Target, D,D-heptose 1,7-bisphosphate phosphatase from Bacteroidota: MRPVLFIDRDGVVLQEPPTDFQIDSISKTSFVKGSISALAQIASSFDYYKVMVTNQDGLGTDSYPEETFFPFHNLMLRTLEGEGFVFDEMIIDRTFASENQPTRKPGTALLQHFFNTAQFDLTRSFVIGDRWSDIQLAKNLGCKAI

Starting antibody Fv: VH: DVQLQESGPGLVKPSQSLSLTCSVTGYSINKYDTWNWIRQFPGNKLEWMGYIYYPTGIGYNPSLKNRVSITRDTSKNQFFLKLNSVTAEDTARYYCTRYEYNDRYWGQGTLVTVSA VL: DIVMTQSQKFMSTSVGDRVSITCKASQNIKGFLAWYQQKPGQSPKLLIYSASNRHTGVPDRFTGSGSGTDFTLTINNMKSEDLADYFCQQGLSLPYTFGAGTKLELK

Modelled complex:
């Protein structure tokens, strides 16, 4: 059984923009200090199943077009891959917070395949995030928070 | 150069499932692009059906009402379309595409006819 | 869904002409508009992305303009190889949607 590392994007890998919380251009963000080297070390030193879990309000709607999201998101992924880190899964909730959908963190509707399985050991797993929703997600998954 | 080629049965009976394969050469589908299916009806109307995105991302046209699924096999560098419960209205030329911000790569398209 | 309207299904033209093909969106799509060319028996080919940016290898006689709801593809000095169907496509929101196409024909 393999431990899982659940990693938030904004505030963990990429700095959030100060105004609208959308990373829709290169000029709005940079990597969080030390995140590239830390993730690279995790990938080289441990055998986690690595999962990105991120809330991206309105992605694919007129408020957050995919054509503005993917260029920098993909640059981030290529940068991490160049240092030896790849995600095994990527879980993106697109709903607005006001919709109160169970797919949005701390809800686990998109994560049900991690429960009650011989493949994953949630008791040895971690959620890495910078918000209350990430701490609550860890509780809801039955794993630890960092 | 990136090349995409569609393959699959050209004739499907109503109520059955349509299954197509997109074979990609010159580029790995295990990259950070969306890999899409688009169909063109008689009369030239184009409809975006959905995509698969590395590693597990999916986006589907709501008009297909969960009839569509898109999957991939990275070891074969292929991705797949399945469309369930087809009718004659699903008769179209089906294209697979690689969609980038400033670029689009299209296969040749394969005609699928839904007929008794 | 955003409806993309190309009001002219057919346009008659001659070699050397300036041709303008229009596309109207049912709501503001800002600059998220692509143009495609489709020749008989071929798949669509990207001409213009982001309303006005020519795709690599597209001749400079093709220009895209417009924003918001009204968009135009202009072909200056029309050539016989430009006889094709032309489609617009909005990239603002899912599902992506296309115009019904405009076919250029010789007079």
């Amino acid at each position: 059984m393999r431990p899982v590392l659940f990693i938030d994007r904004d505030g963990v890998v990429l700095q959030e923009p100060p105004t609208d919380f959308q990373i829709d251009s290169i000029s709005k963000t940079s990597f969080v200090k030390g995140s590239i080297s830390a993730l690279a070390q995790i990938a080289s030193s441990f055998d986690y199943y690595k999962v990105m879990v991120t809330n991206q309000d309105g992605l694919g709607t007129d408020s957050y077009p995919e054509e503005t999201f993917f260029p920098f998101h993909n640059l981030m992924l290529r940068t991490l891959e160049g240092e030896g880190f790849v995600f095994d899964e990527m879980i993106i909730d697109r709903t607005f917070a006001s919709e109160n959908q169970p797919t949005r963190k701390p809800g686990t509707a998109l994560l049900q395949h991690f429960f009650n399985t011989a493949q994953f050991d949630l008791t040895r797993s971690f959620v890495i995030g910078d918000r209350w929703s990430d701490i609550q997600l860890a509780k809801n998954l039955g794993c630890k928070a960092i | 150069d990136v090349q995409l080629q569609e393959s699959g049965p050209g004739l499907v009976k109503p109520s059955q499932s349509l299954s197509l394969t997109c074979s990609v050469t010159g580029y790995s589908i295990n990259k950070y692009d969306t890999w899409n299916w688009i169909r063109q009806f008689p009369g030239n109307k184009l409809e975006w059906m959905g995509y698969i995105y590395y590693p597990t991302g999916i986006g589907y046209n709501p008009s297909l009402k969960n009839r569509v699924s898109i999957t991939r096999d990275t070891s074969k560098n292929q991705f797949f379309l399945k469309l369930n419960s087809v009718t004659a209205e699903d008769t179209a030329r089906y294209y697979c595409t690689r969609y980038e911000y400033n670029d689009r790569y299209w296969g040749q398209g394969t005609l699928v006819t839904v007929s008794a | 869904d955003i409806v993309m309207t190309q009001s002219q299904k057919f346009m008659s033209t001659s070699v050397g002409d300036r041709v303008s093909i229009t596309c109207k969106a049912s709501q503001n799509i800002k600059g998220f508009l692509a143009w495609y060319q489709q020749k008989p028996g071929q798949s669509p080919k990207l001409l213009i992305y982001s309303a006005s940016n020519r795709h690599t290898g597209v001749p400079d006689r093709f220009t895209g303009s417009g924003s918001g709801t009204d968009f135009t593809l202009t072909i200056n000095n029309m050539k016989s190889e430009d006889l094709a169907d032309y489609f617009c496509q909005q990239g603002l929101s899912l599902p992506y949607t296309f115009g019904a196409g405009t076919k250029l024909e010789l007079k």

The site spans a loop (G60 to P65), a helical stretch (E66 to E81), and a strand with its flanking loops (V86 to R94). Heavy- and light-chain residues carry H: and L: and are numbered sequentially along each chain; target residues have no prefix. All structures and binding changes come from a computational model, not from measurement. Each step is compared with the reference, the best design so far.

## Step 1

Problem: L:L92, in CDR-L3, packs against D62 and P65. Will the target be bound less tightly after L:L92F?

Solution: Yes, much less tightly, the model predicts. No reliable pose emerges, perhaps because the ring is too bulky beside this loop.

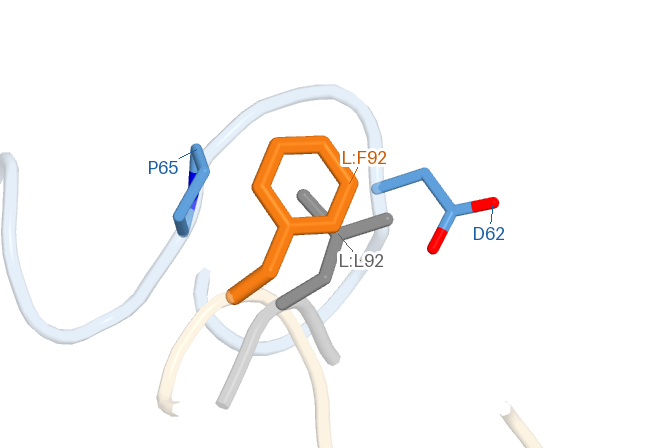
L:L92F near D62 and P65, with the old side chain gray, the new one orange and target residues blue. Throughout, dashed lines are the polar contacts of just the one model drawn; the text counts only contacts that most of the models share.

## Step 2

Problem: H:Y32, in CDR-H1, lies against N74, L77 and R78, hydrogen-bonding to E81 and, through its backbone, to N74. H:Y51, in CDR-H2, rests on E66 and hydrogen-bonds to E66 and R94. What's the verdict on H:Y32W/H:Y51F?

Solution: Unfavorable: far weaker predicted binding, with no dependable pose. Both substitutions remove a hydroxyl, but their effects cannot be separated.

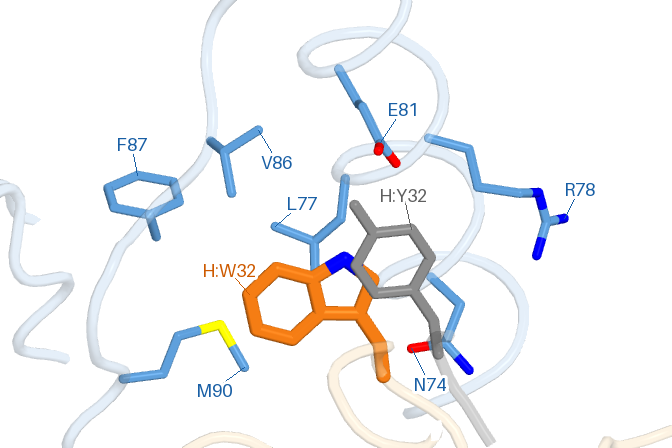
H:Y32W with N74, L77, R78 and E81.

## Step 3

Problem: How is binding affected by H:Y51I alone, replacing the tyrosine that bridges E66 and R94?

Solution: Very negatively, in the prediction. The complex cannot be placed with confidence. Isoleucine's side chain forms no hydrogen bonds, which probably leaves these charged residues poorly satisfied.

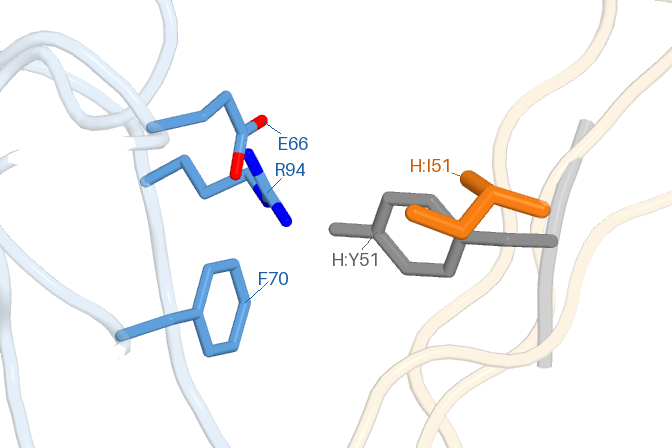
H:Y51I with E66, F70 and R94.

## Step 4

Problem: Does H:Y51R, at the same contact with E66 and R94, make the binder less effective?

Solution: Yes, it is predicted to be less effective, and its pose is uncertain. Arginine could pair with E66 but may repel R94, whereas a hydroxyl can both donate and accept hydrogen bonds.

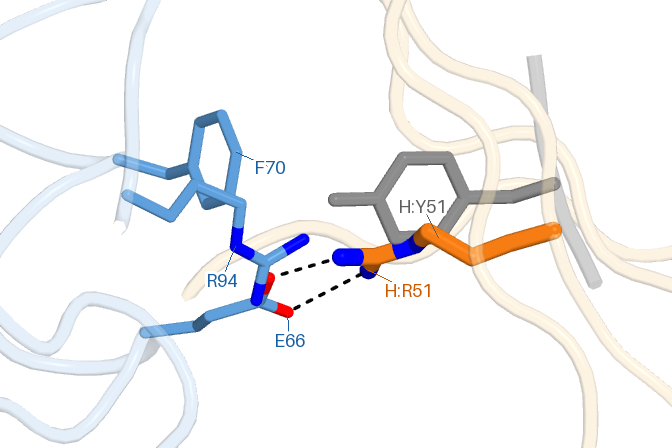
H:Y51R with E66, F70 and R94.

## Step 5

Problem: L:K30, in CDR-L1, only grazes D62. Will the target be bound less tightly after L:K30R?

Solution: No, more tightly, according to the model, and this becomes the reference. Arginine brushes both D62 and P65. Its broader charged group may suit the acidic loop, though such faint contacts explain little.

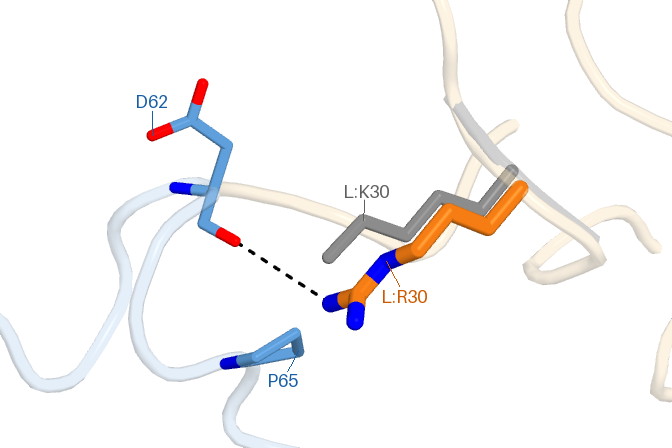
L:K30R with D62 and P65.

## Step 6

Problem: What's the verdict on L:L92V, replacing the leucine against D62 and P65?

Solution: Unfavorable: much weaker computed binding and no trustworthy pose. Valine is probably too short to fill leucine's place.

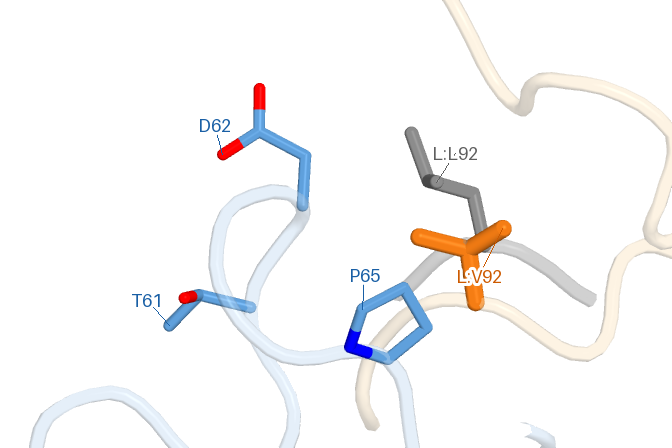
L:L92V with T61, D62 and P65.

## Step 7

Problem: H:Y51 bonds to E66 and R94, while L:Y96, in CDR-L3, lightly touches E66 and E67. How is binding affected by H:Y51R/L:Y96P?

Solution: Predicted binding falls steeply, and no pose is convincing. H:Y51R is already unfavorable alone; proline may add harm by distorting CDR-L3, but is not tested separately.

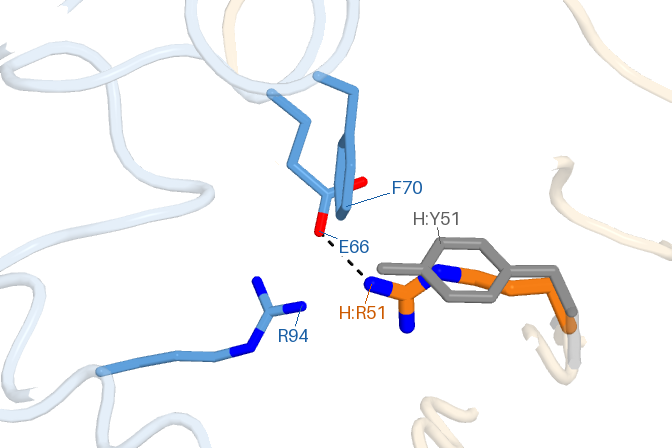
H:Y51R, one of the paired substitutions, with E66, F70 and R94.

## Step 8

Problem: With L:R30 now present, does L:L92F, at the contact with D62 and P65, make the binder less effective?

Solution: Yes, far less effective in the model, again without a settled pose. The arginine apparently does nothing to accommodate the ring.

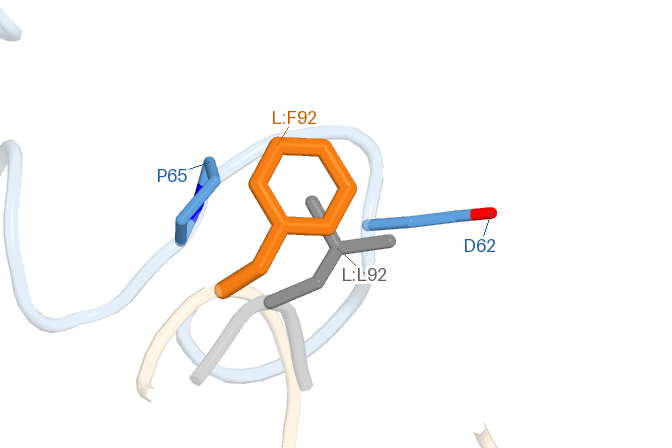
L:L92F with D62 and P65.

## Step 9

Problem: H:Y32 lies along N74, L77 and R78 and bonds to N74 and E81. Will the target be bound less tightly after H:Y32T?

Solution: Yes, predicted binding is much looser and the pose unresolved. Threonine keeps a hydroxyl but is probably too short to reach E81 or cover the helix.

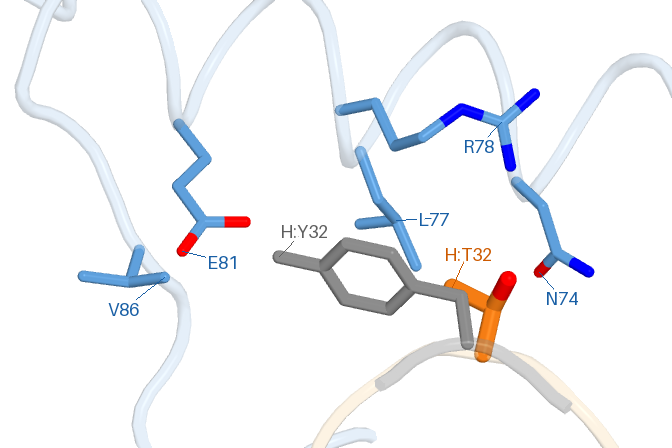
H:Y32T laid onto the earlier design's pose, with N74, L77, R78 and E81.

## Step 10

Problem: H:G59, in CDR-H2, has no consistent target contact. What's the verdict on H:G59I?

Solution: Favorable: stronger predicted binding, so the reference adopts it. Isoleucine packs against R94, plausibly filling space that glycine leaves empty. Nearby, H:T56 shifts from E89 to I91, and H:P55 stops packing on E89 and M90.

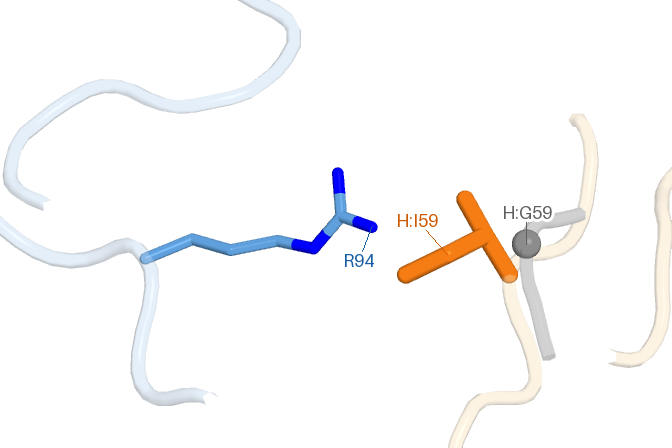
H:G59I with R94.

## Step 11

Problem: H:R104, in CDR-H3, forms a salt bridge with E67. How is binding affected by H:R104W?

Solution: Negatively, by the model's estimate. Tryptophan finds no lasting contact. H:P55 gains packing on D88, E89 and M90, but H:T34 loses F70, H:Y54 loses M90 and H:T56 loses I91. The missing charge pair is the likeliest cause.

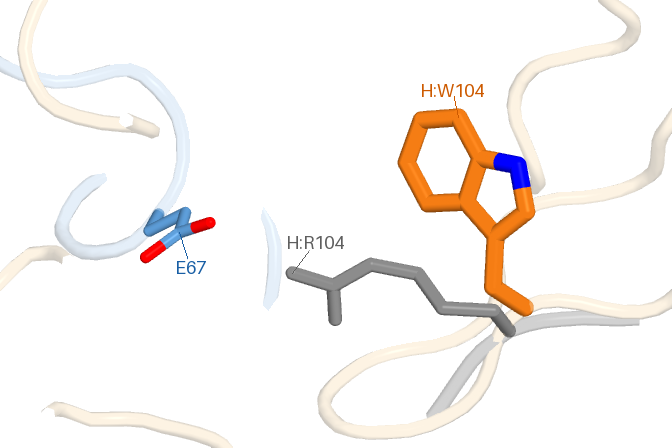
H:R104W with E67.

## Step 12

Problem: L:S93, in CDR-L3, sits against T61. Does L:S93F make the binder less effective?

Solution: Yes, it is expected to be far less effective, and no credible pose is found. The target loop probably lies too close to admit a ring.

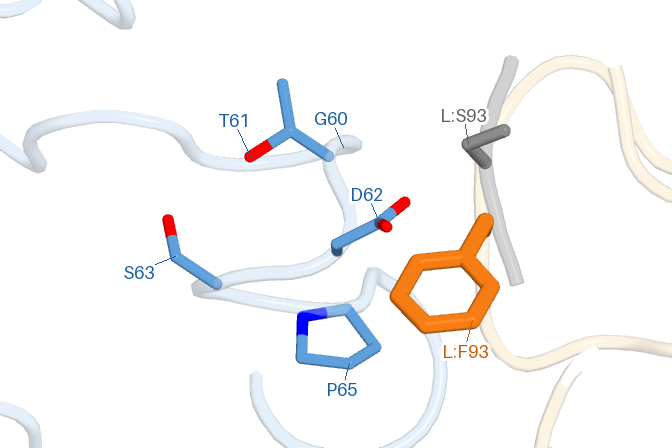
L:S93F with the G60 to P65 loop.

## Step 13

Problem: H:I59 packs against R94, and L:L92 against D62 and P65. Will the target be bound less tightly after H:I59E/L:L92I?

Solution: No, about equally tightly in the prediction, so the reference stands. Glutamate keeps the R94 packing and adds a salt bridge, while isoleucine keeps leucine's contacts. H:P55 gains D88, E89 and M90, but H:Y54 loses M90, H:T56 loses I91 and L:L94 no longer packs on G60. Both substitutions may be tolerated, or a gain may mask a loss.

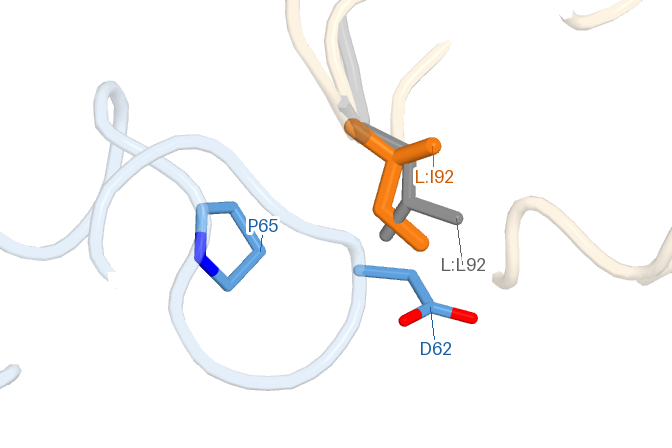
L:L92I, one of the paired substitutions, with D62 and P65.

## Step 14

Problem: In CDR-H2, H:P55 just brushes D88, and H:G57 makes no regular contact. What's the verdict on H:P55A/H:G57V?

Solution: Favorable: stronger modelled binding, and both enter the reference. Alanine has no stable contact, while valine packs against M90 and I92. H:Y54 gains a hydrogen bond to the F87 backbone, H:Y53 now packs on N74, and H:T56 returns from I91 to E89. Valine may cover a hydrophobic patch and removing proline may let the loop settle, but neither can be credited alone.

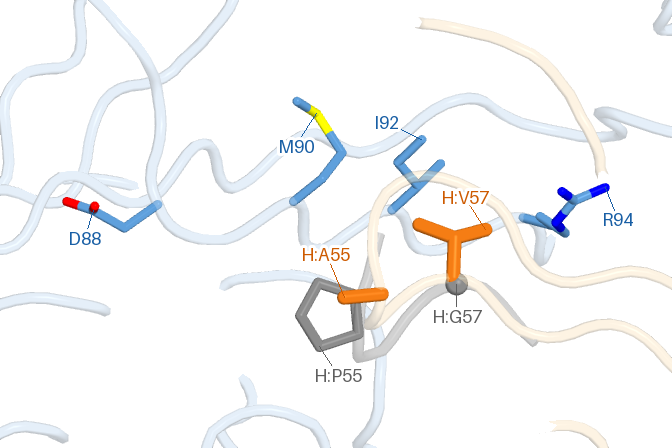
H:P55A/H:G57V with D88, M90, I92 and R94.

## Step 15

Problem: How is binding affected by L:S93G, removing the side chain that rests on T61?

Solution: It isn't, really, as far as the model can tell, and the reference keeps serine. Glycine only skims G60 and T61. Together with L:S93F, this suggests that smallness matters more here than the hydroxyl.

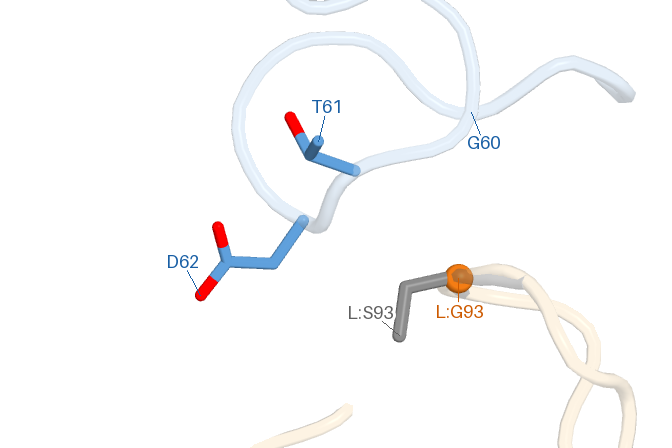
L:S93G with G60, T61 and D62.

## The resulting design

The best design carries H:P55A/H:G57V/H:G59I/L:K30R. It has a confidently modelled interface and is predicted to bind far better than the start.

Final sequence: VH: DVQLQESGPGLVKPSQSLSLTCSVTGYSINKYDTWNWIRQFPGNKLEWMGYIYYATVIIYNPSLKNRVSITRDTSKNQFFLKLNSVTAEDTARYYCTRYEYNDRYWGQGTLVTVSA VL: DIVMTQSQKFMSTSVGDRVSITCKASQNIRGFLAWYQQKPGQSPKLLIYSASNRHTGVPDRFTGSGSGTDFTLTINNMKSEDLADYFCQQGLSLPYTFGAGTKLELK

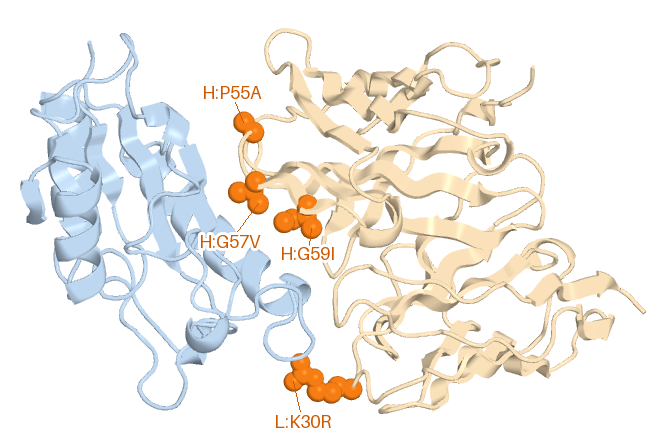
The final complex, target pale blue and binder pale orange, with side chains that differ from the start as orange spheres.

## What this target wants

The predictions favor keeping tyrosines where packing and hydrogen bonding coincide: H:Y32 along the helix toward E81, and H:Y51 between E66 and R94. They also favor a positive charge at H:104 facing E67. H:Y53, H:Y54, H:Y99, H:Y101, L:F32 and L:L94 supply further contacts, though none is varied here.

Against the G60 to P65 loop, the model prefers arginine to lysine at L:30, a small residue at L:93, and a leucine-sized aliphatic side chain at L:92, where isoleucine appears tolerated in a paired change.

The heavy-chain gains in predicted binding come where CDR-H2 gives up glycines: H:I59 against R94, and H:V57, introduced with H:A55, against M90 and I92. The predictions argue against phenylalanine at L:92 or L:93, valine at L:92, tryptophan at H:104, and replacing H:Y32 or H:Y51.